Substitutions in an antibody Fv modelled against a putative bacterial lipoprotein

A glutamate lies near the start of a β-strand in the target, a putative periplasmic or secreted bacterial lipoprotein, with hydrophobic residues beside it and a charged helix just before it. The binder is an antibody Fv. All structures and binding effects described here are computed, and none is measured.

Target sequence: MPKRYTSRELIKLAEEYGWELVSVKGDHHNFKHQESRFVVTIVHPQKDVPIGRAVNTVKKIKLEVK

Starting Fv: VH: QVQLQESGPGLVKPSETLSLTCTVSGGPLRSKYRFLGWIRQPPGKGLEWIGSISHSGRTYYNPSLKSRVTISVDTSKNQFSLKMNSMTAADTAVYYCARQQSIVSDDENYIESVYLNYWGQGTLVTVSS VL: QSALTQPPSVSGAPGQRVAISCTGSSANLLNGDFIHWYQQLPRTAPKLLIYGNYIWSSGVPDRFSGSQSGTSASLVITGLQPEDEADYFCQSLGQKPFISVFGTGTKVTVL

Predicted complex (target, then binder):
Amino acid sequence: MPKRYTSRELIKLAEEYGWELVSVKGDHHNFKHQESRFVVTIVHPQKDVPIGRAVNTVKKIKLEVK
Amino acid sequence: QVQLQESGPGLVKPSETLSLTCTVSGGPLRSKYRFLGWIRQPPGKGLEWIGSISHSGRTYYNPSLKSRVTISVDTSKNQFSLKMNSMTAADTAVYYCARQQSIVSDDENYIESVYLNYWGQGTLVTVSS
Amino acid sequence: QSALTQPPSVSGAPGQRVAISCTGSSANLLNGDFIHWYQQLPRTAPKLLIYGNYIWSSGVPDRFSGSQSGTSASLVITGLQPEDEADYFCQSLGQKPFISVFGTGTKVTVL
């Protein structure tokens, strides 16, 4: 069973990997990392992030996506 | 692991110029959303923002200090500096350098906020004859 | 000189809830602003605690929470612990030409 994430856990993971908050639009929190071309967007607060979105977000946070 | 370290004299005579340097390690000094700042705290009192410099070199100063303050960057040494003229006893404080992160508008044309995510340990500067 | 207003001190017994307010000197100072919170343990540098109104910095326990409503912001500590005894400062952008304005600071005492 894949790990379920809250938005707080995803943001914490992003910070641990060196991502920085650069803009907020409504509940959409946009993070950037100087070694990634992606923007990581996390809807916060959200107690149960859909598993597919969480998996994709975690891969981007960990720099596992080209 | 970003680290900031202040350096400079701990004692300054009245009317003289304070000169402090902050050395940044653990990452590049400049980045698009990054500011570099100086904050001070008189003993037993609160925090006062002195000024900041953006990645583009634009400076922002506390209006109450602007006439006496210059902040500059030396990217070759990964350092930024504070100069403050005409020091008085009221300027006795712990001086902190900090790395700051900006939050910008959707079109990136405006700064909506700046927070201080990394702080130096602080250096006490005493103004005394 | 512009500053955000905080109570000088708050106190609580271990396990209790304390709240720290942060208000602007004008009605619009905090309206629409992001509020950040810093913890300063005795004889140490301030440390980022909460940013963007309610986002935890790395290593911050769940018992800390932040909120913003209109012209006021709040830091809440639930389940107060002895190690939470510190000074707490809020901070916002402020009005031009400021890009950083700190609150007056609140000492939290654990009884």
């Amino acid at each position: 069973m894949p790990k379920r994430y809250t938005s707080r856990e995803l943001i914490k993971l992003a910070e641990e990997y060196g991502w920085e908050l650069v803009s907020v639009k409504g509940d959409h929190h946009n993070f950037k990392h100087q070694e990634s071309r992606f923007v990581v967007t996390i809807v916060h607060p959200q107690k149960d992030v859909p598993i597919g979105r969480a998996v994709n977000t975690v891969k981007k946070i960990k720099l596992e996506v080209k | 692991q970003v680290q900031l370290q202040e350096s400079g004299p701990g004692l300054v005579k009245p009317s003289e110029t304070l000169s402090l340097t902050c050395t940044v390690s653990g990452g590049p000094l400049r980045s698009k959303y990054r500011f570099l700042g100086w904050i001070r705290q008189p003993p037993g009192k609160g925090l006062e923002w002195i000024g900041s410099i953006s990645h583009s070199g634009r400076t922002y100063y506390n209006p109450s200090l602007k006439s006496r303050v210059t902040i500059s960057v030396d990217t070759s040494k990964n350092q930024f500096s504070l100069k403050m003229n005409s020091m008085t006893a009221a300027d006795t404080a712990v001086y902190y350098c900090a790395r700051q992160q900006s939050i910008v508008s959707d079109d990136e044309n405006y700064i909506e906020s700046v927070y201080l995510n990394y702080w130096g340990q602080g250096t006490l500067v005493t103004v005394s004859s | 000189q512009s500053a955000l207003t905080q109570p000088p001190s708050v106190s609580g017994a271990p396990g209790q809830r304390v709240a720290i307010s942060c208000t602007g000197s004008s009605a619009n100072l905090l309206n629409g602003d992001f509020i950040h919170w810093y913890q300063q343990l005795p004889r140490t540098a301030p440390k980022l605690l909460i940013y963007g109104n309610y986002i935890w910095s790395s290593g911050v326990p769940d018992r800390f929470s932040g909120s913003q409503s209109g012209t006021s912001a709040s830091l809440v500590i639930t389940g107060l612990q002895p190690e939470d005894e510190a000074d707490y400062f809020c901070q916002s952008l402020g009005q031009k030409p400021f890009i950083s304005v700190f609150g007056t600071g609140t000492k939290v005492t654990v009884l």

Binder residues carry HC (heavy chain) or LC (light chain) and are numbered sequentially along each chain, not by an antibody scheme. Residues without a prefix belong to the target. Each trial is compared with the parent, the best design up to that point. The first parent is the starting Fv, which has no reliably modelled position on the target.

Trial 1 makes HC P28S in CDR-H1, and predicted binding is unchanged. Serine frees the backbone from the proline ring and adds a hydroxyl, but neither design docks convincingly, so no contacts can be compared. The parent stays.

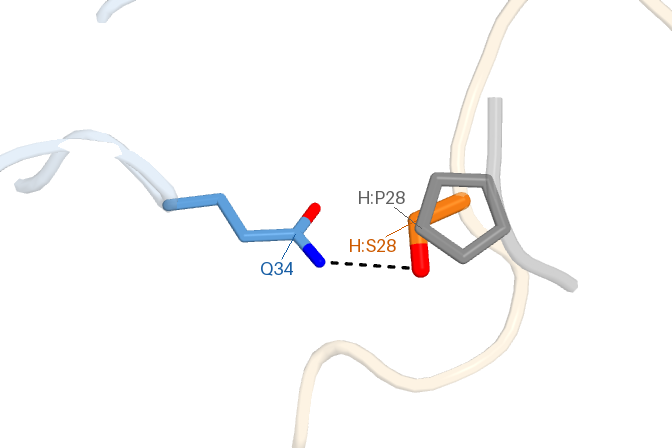
HC P28S near target Gln34, with the old side chain in gray, the new one in orange and target residues in blue. Here and below, any dashes link polar atoms that lie close in one sampled model; a bond that most other predictions lack is treated as absent in the text.

In trial 2, HC R99E + LC Y51K + LC Y54W reduces predicted binding. The set reverses a charge in CDR-H3, replaces a framework ring with lysine and enlarges a ring in CDR-L2. Without a dependable pose on either side, the cause is unknown, and the set is dropped.

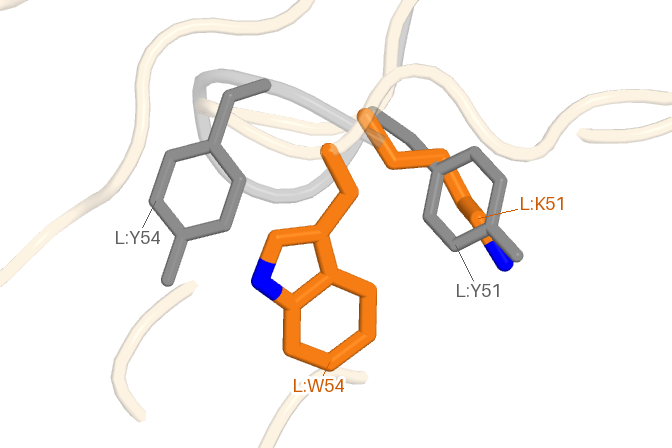
LC Y54W and LC Y51K, with the old binder laid onto the new pose and no target residue close enough to draw.

Trial 3 tests LC I55N, and predicted binding is reduced. A hydrophobic CDR-L2 side chain becomes a polar amide. The position may prefer nonpolar character, although the docking is too uncertain to show why. LC Ile55 is retained.

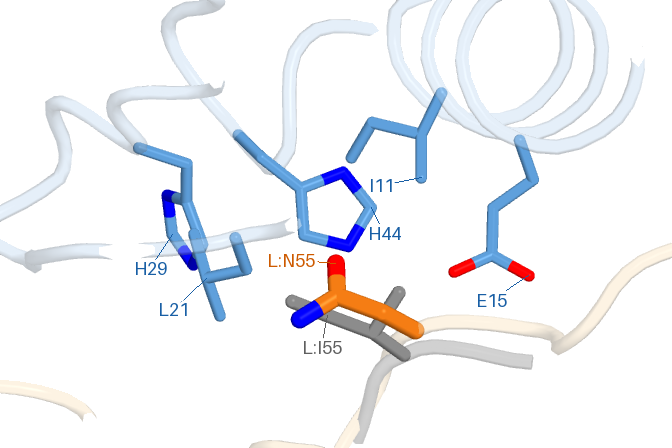
LC I55N with target Ile11, Glu15, Leu21, His29 and His44.

With HC S31Y + HC N117R in trial 4, predicted binding is greatly improved, and a well-defined complex appears. HC Tyr31 in CDR-H1 rests against Gln34, while HC Arg117 in CDR-H3 forms salt bridges with Glu15 on the helix and Glu20 on the strand. The long, positively charged arginine can span two carboxylates, which plausibly helps fix the orientation, but the trial does not separate its share from the tyrosine's. This design becomes the parent.

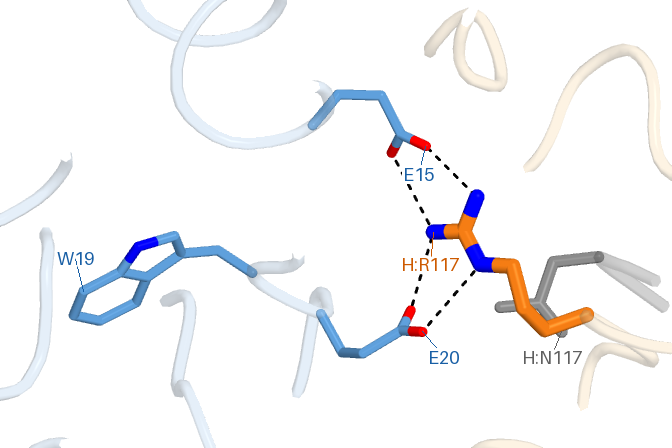
HC N117R with target Glu15, Trp19 and Glu20.

Trial 5 introduces HC P28H alone, and predicted binding is reduced. The proline lies against Gln34, which histidine only grazes. HC Tyr31 also loses Gln34, and HC Tyr33 loses its packing with Val22 and Lys32. Now that the Fv is docked, the proline seems to hold CDR-H1 in a useful shape, and it stays.

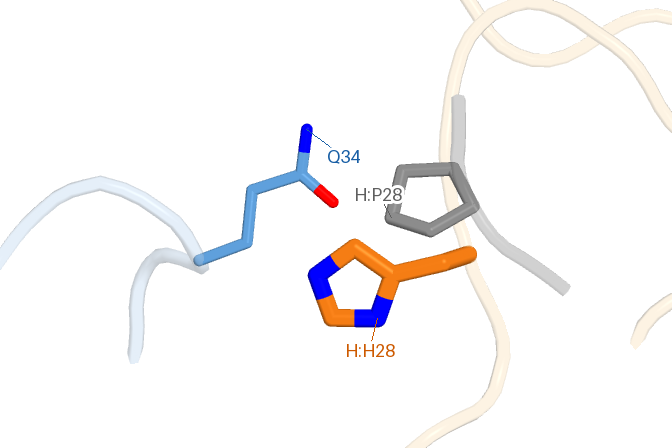
HC P28H beside target Gln34.

Trial 6, HC Q101D + LC F34W, sharply reduces predicted binding and leaves no reliable pose. In the parent, HC Gln101 lies against Glu20, and LC Phe34 in CDR-L1 covers Val24. Aspartate would bring negative charge close to a glutamate, and tryptophan may crowd the valine. Either could be responsible, and neither is kept.

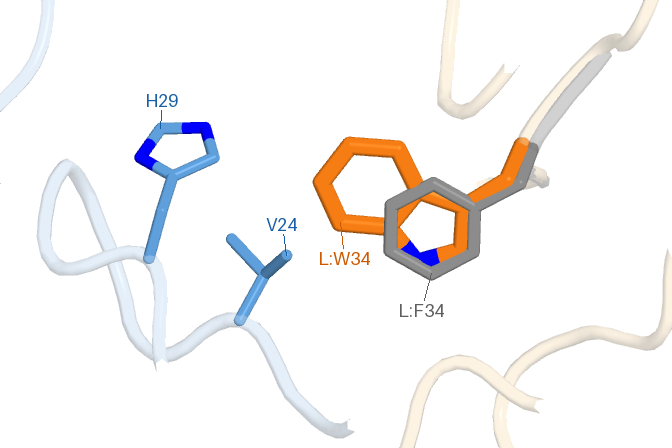
LC F34W with target Val24 and His29, the variant laid onto the earlier design's pose.

For HC Y33V + HC R34H in trial 7, predicted binding is greatly reduced, and the docking becomes uncertain. The parent's HC Tyr33 packs against Val22 and Lys32 and hydrogen-bonds to the lysine, while HC Arg34 hydrogen-bonds to Gln34. Valine has neither ring nor hydroxyl, and histidine is shorter than arginine, so both may fall short of their partners. The pair is discarded.

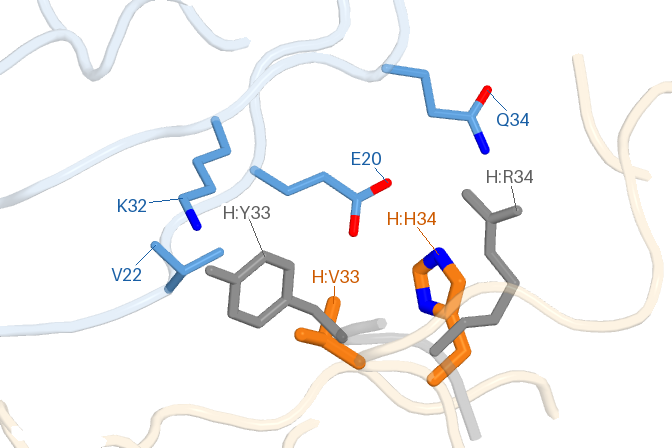
HC Y33V and HC R34H with target Glu20, Val22, Lys32 and Gln34.

Trial 8 combines HC Y31N + HC Y33E + HC I103L, and predicted binding is much reduced, with no trustworthy pose. Two rings that meet Gln34, Val22 and Lys32 are removed, and the CDR-H3 side chain on Leu21 and Val22 branches differently. Glutamate could in principle pair with Lys32, but it would be a poor substitute for a ring against Val22. The individual effects cannot be separated, and the parent stands.

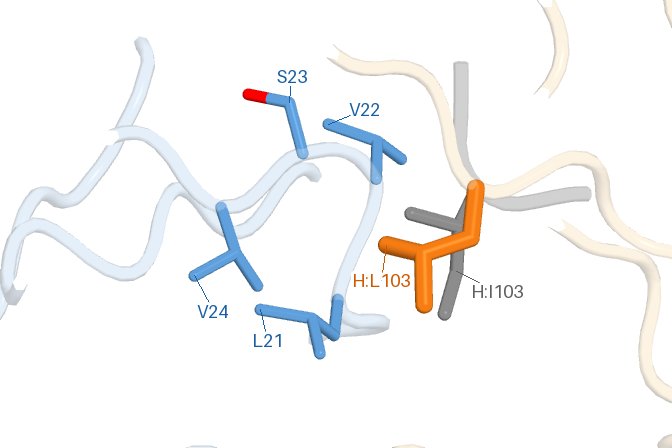
HC I103L with target Leu21, Val22, Ser23 and Val24.

Trial 9 pairs HC R30V + LC I55L, and predicted binding is improved. Neither arginine nor valine at HC 30 makes a persistent target contact. LC Ile55 touches Ile11, whereas leucine reaches both Ile11 and Leu21. Better coverage of this hydrophobic patch is a reasonable explanation, although an indirect effect of HC Val30 remains possible. Both substitutions are carried forward.

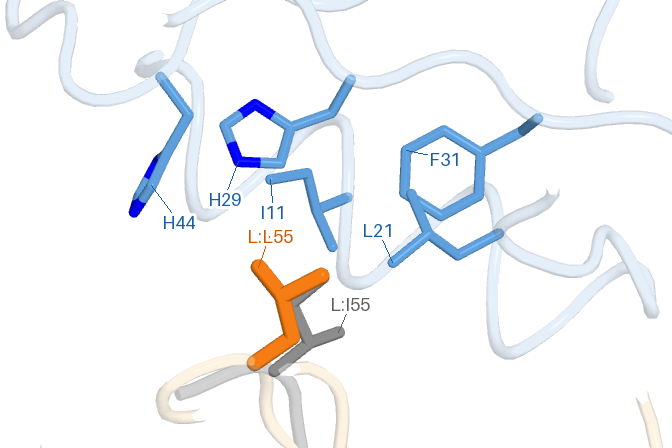
LC I55L with target Ile11, Leu21, His29, Phe31 and His44.

In trial 10, HC I103V + HC R117K greatly reduces predicted binding. Valine keeps Leu21 and adds Ser23, but lysine only brushes Glu20, where arginine bridges both glutamates. HC Tyr115 also loses its hydrogen bond to Glu20. A new salt bridge from HC Arg99 to Glu20 and a contact from LC Leu55 to His29 do not compensate. Positive charge alone seems insufficient at HC 117, though the valine may share in the loss. The pair is not adopted.

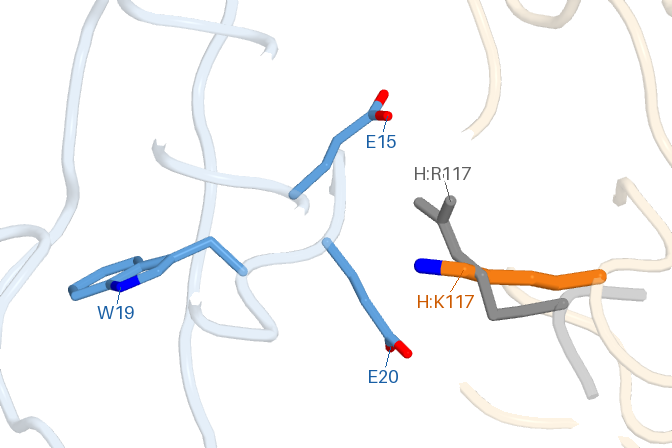
HC R117K with target Glu15, Trp19 and Glu20.

Trial 11 makes LC N53K in CDR-L2, and predicted binding is improved. Neither side chain holds a steady contact with the target, so the contacts do not explain the gain. LC Lys53 enters the parent.

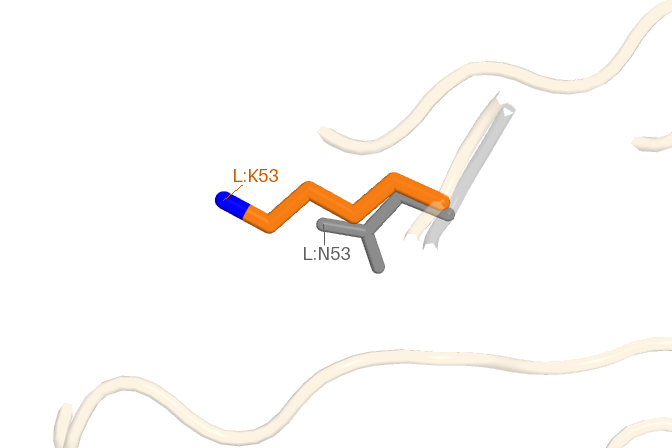
LC N53K, with no target residue close enough to draw.

With HC I103T + LC Y51F in trial 12, predicted binding is severely reduced, and the complex is no longer well defined. Threonine puts a hydroxyl where HC Ile103 meets the nonpolar Leu21. Phenylalanine removes the hydroxyl of LC Tyr51, which hydrogen-bonds to Glu15 and packs against Glu15 and Leu21. Each small change appears to mismatch the local polarity, and both are set aside.

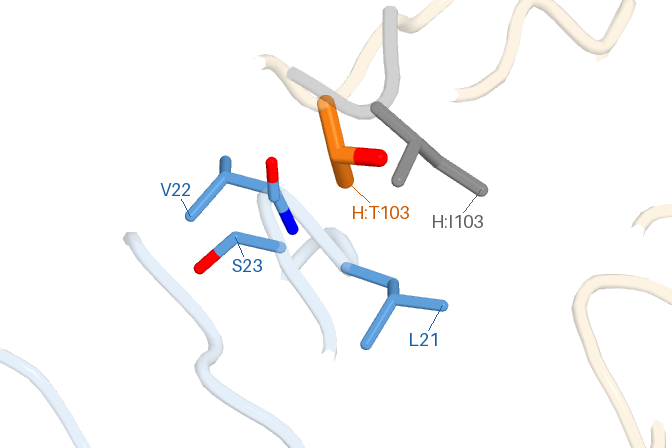
HC I103T with target Leu21, Val22 and Ser23, the variant laid onto the earlier design's pose.

Trial 13 tests HC Y33L + HC R34S + LC Y54K, and predicted binding is reduced. Leucine keeps Val22 but loses Lys32, and serine gives up the hydrogen bond to Gln34. LC Tyr54 hydrogen-bonds to His29 and lies against His29 and His44, whereas lysine only skims His44 and Pro45. LC Leu55 shifts from Ile11 to the two histidines, and LC Asp62 loses a salt bridge with Lys12. The loss is probably spread over several sites, and the parent is retained.

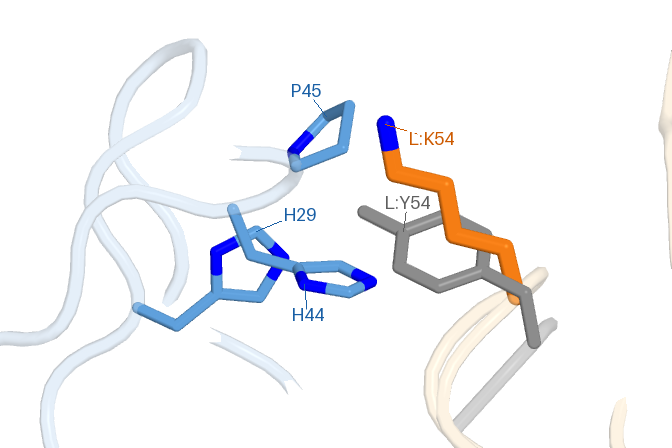
LC Y54K with target His29, His44 and Pro45.

Trial 14, HC R34Y + HC D106P + LC I35V, improves predicted binding. Tyrosine preserves the hydrogen bond to Gln34, proline lies against Lys25 as aspartate does, and LC 35 remains without a lasting target contact. Elsewhere, HC Arg117 gains packing with Glu15, LC Leu55 trades Ile11 for His44, and LC Val60 gains a backbone hydrogen bond to Arg8, while the LC Asp62 bridge to Lys12 is lost. Proline may stiffen CDR-H3, but no single substitution can be credited. All three pass into the parent.

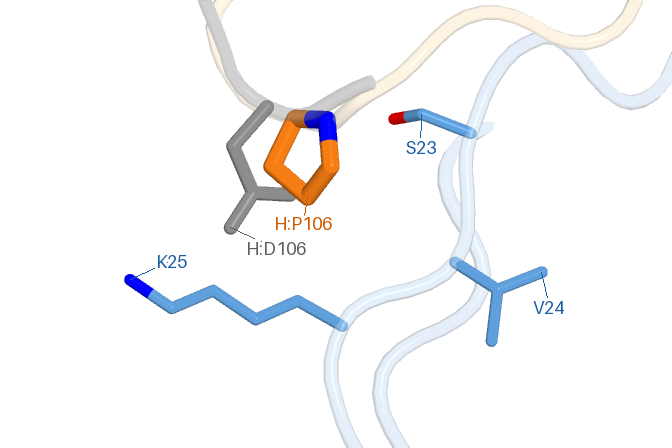
HC D106P with target Ser23, Val24 and Lys25.

For HC F35Y + HC R117N in trial 15, predicted binding is reduced. HC 35 makes no stable contact with either ring. Asparagine offers a hydrogen bond to Glu20 in place of arginine's salt bridges with Glu15 and Glu20. HC Tyr115 loses Glu20, HC Tyr34 moves to it from Gln34, and HC Arg99 forms a salt bridge with it. This rearranged network appears less favorable than the one around HC Arg117, and the variant is dropped.

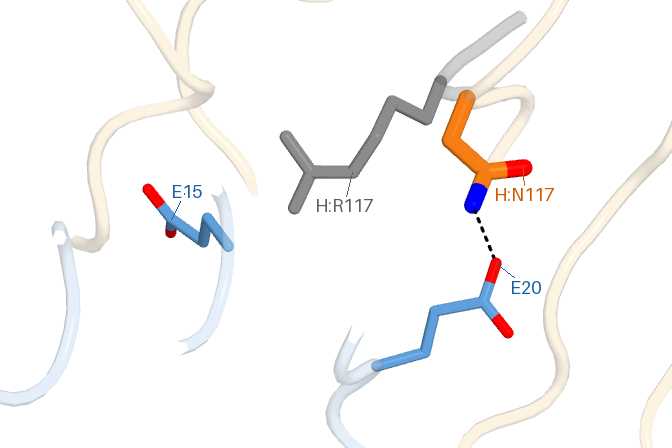
HC R117N with target Glu15 and Glu20.

Trial 16 combines HC Y34I + HC Y115L + LC L55G, and predicted binding is greatly reduced. HC Tyr115 lies against Glu20 and Leu21 and hydrogen-bonds to Glu20 and the Leu21 backbone, none of which leucine maintains. Isoleucine loses the bond to Gln34, glycine loses His44, and HC Arg117 comes away from Glu20. New bonds from HC Arg99 to Glu20 and from HC Gln101 to the Leu21 backbone evidently do not make up the difference. The parent stays.

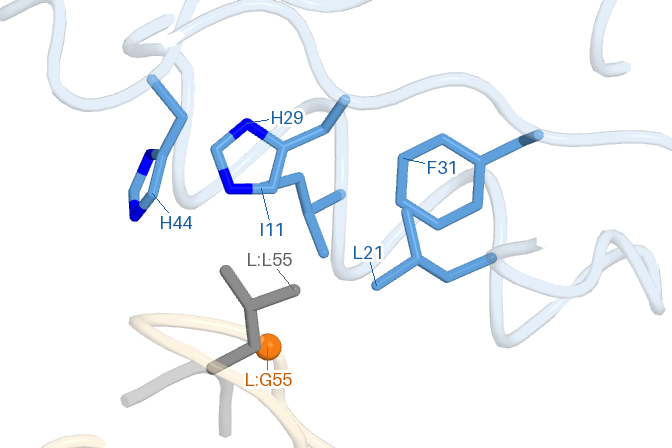
LC L55G with target Ile11, Leu21, His29, Phe31 and His44.

In trial 17, HC Y33W + HC I103L + HC P106Q reduces predicted binding. Tryptophan still covers Val22 and Lys32 but lacks the hydrogen bond to Lys32. Leucine adds Val22 to the Leu21 contact, and glutamine still meets Lys25. With packing largely preserved, the missing bond or a looser CDR-H3 may account for the result. None of the three is kept.

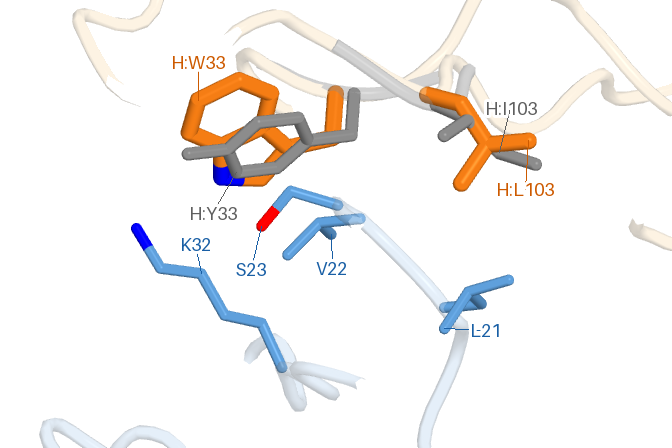
HC I103L and HC Y33W with target Leu21, Val22, Ser23 and Lys32.

Trial 18 makes HC I103W + HC Y115M, and predicted binding is much reduced. Tryptophan spreads over Leu21, Val22 and Ser23, but methionine keeps none of the tyrosine's contacts with Glu20 and Leu21. HC Tyr34 gains Glu20, while HC Tyr33 and HC Glu108 both lose Lys32. The larger ring may displace its neighbors, and its extra coverage does not offset the losses. The pair is discarded.

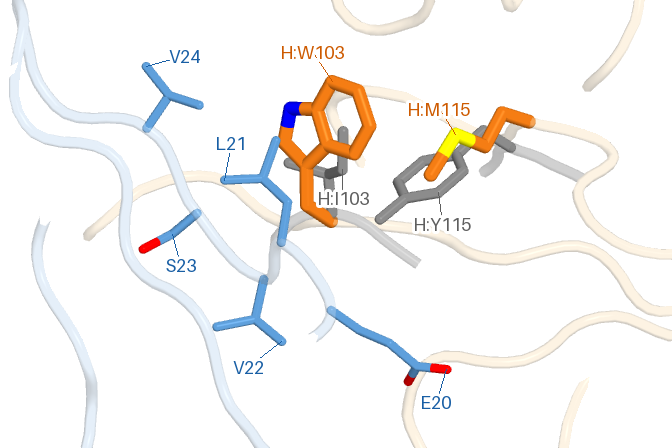
HC I103W and HC Y115M with target Glu20, Leu21, Val22, Ser23 and Val24.

The best design overall is that of trial 14, with a confidently modelled interface and predicted binding greatly improved over the start. It carries HC R30V + HC S31Y + HC R34Y + HC D106P + HC N117R + LC I35V + LC N53K + LC I55L.

Final Fv: VH: QVQLQESGPGLVKPSETLSLTCTVSGGPLVYKYYFLGWIRQPPGKGLEWIGSISHSGRTYYNPSLKSRVTISVDTSKNQFSLKMNSMTAADTAVYYCARQQSIVSPDENYIESVYLRYWGQGTLVTVSS VL: QSALTQPPSVSGAPGQRVAISCTGSSANLLNGDFVHWYQQLPRTAPKLLIYGKYLWSSGVPDRFSGSQSGTSASLVITGLQPEDEADYFCQSLGQKPFISVFGTGTKVTVL

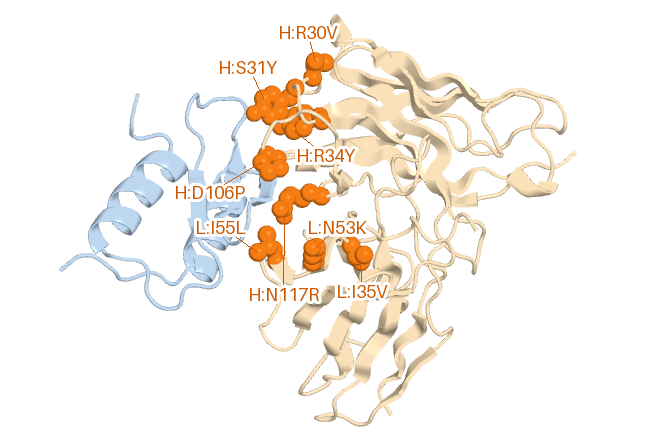
The final complex, with the target in pale blue, the binder in pale orange and side chains that differ from the start as orange spheres.

The predictions favor a binder that surrounds Glu15 and Glu20 with arginine at HC 117, tyrosines at HC 115 and LC 51, and neutral glutamine at HC 101. Along the strand, they favor nonpolar cover from HC Ile103 on Leu21 and LC Phe34 on Val24, with HC Val104 pairing backbone to backbone with Val22 and HC Pro106 against Lys25. HC Tyr33 and HC Glu108 hold Lys32, while HC Pro28, HC Tyr31 and a long hydrogen-bonding side chain at HC 34 meet Gln34. On the light chain, LC Tyr54 and a hydrophobic residue at LC 55 cover His29 and His44, and LC Trp56, LC Val60 and LC Asp62 engage Arg8.

The predictions disfavor replacing the hydrogen-bonding tyrosines, exchanging HC Arg117 for lysine or asparagine, placing an acid beside Glu20, or changing the size or polarity of HC Ile103. Most of these preferences are inferred from combined substitutions, so they are less certain for any one position than for the pattern as a whole.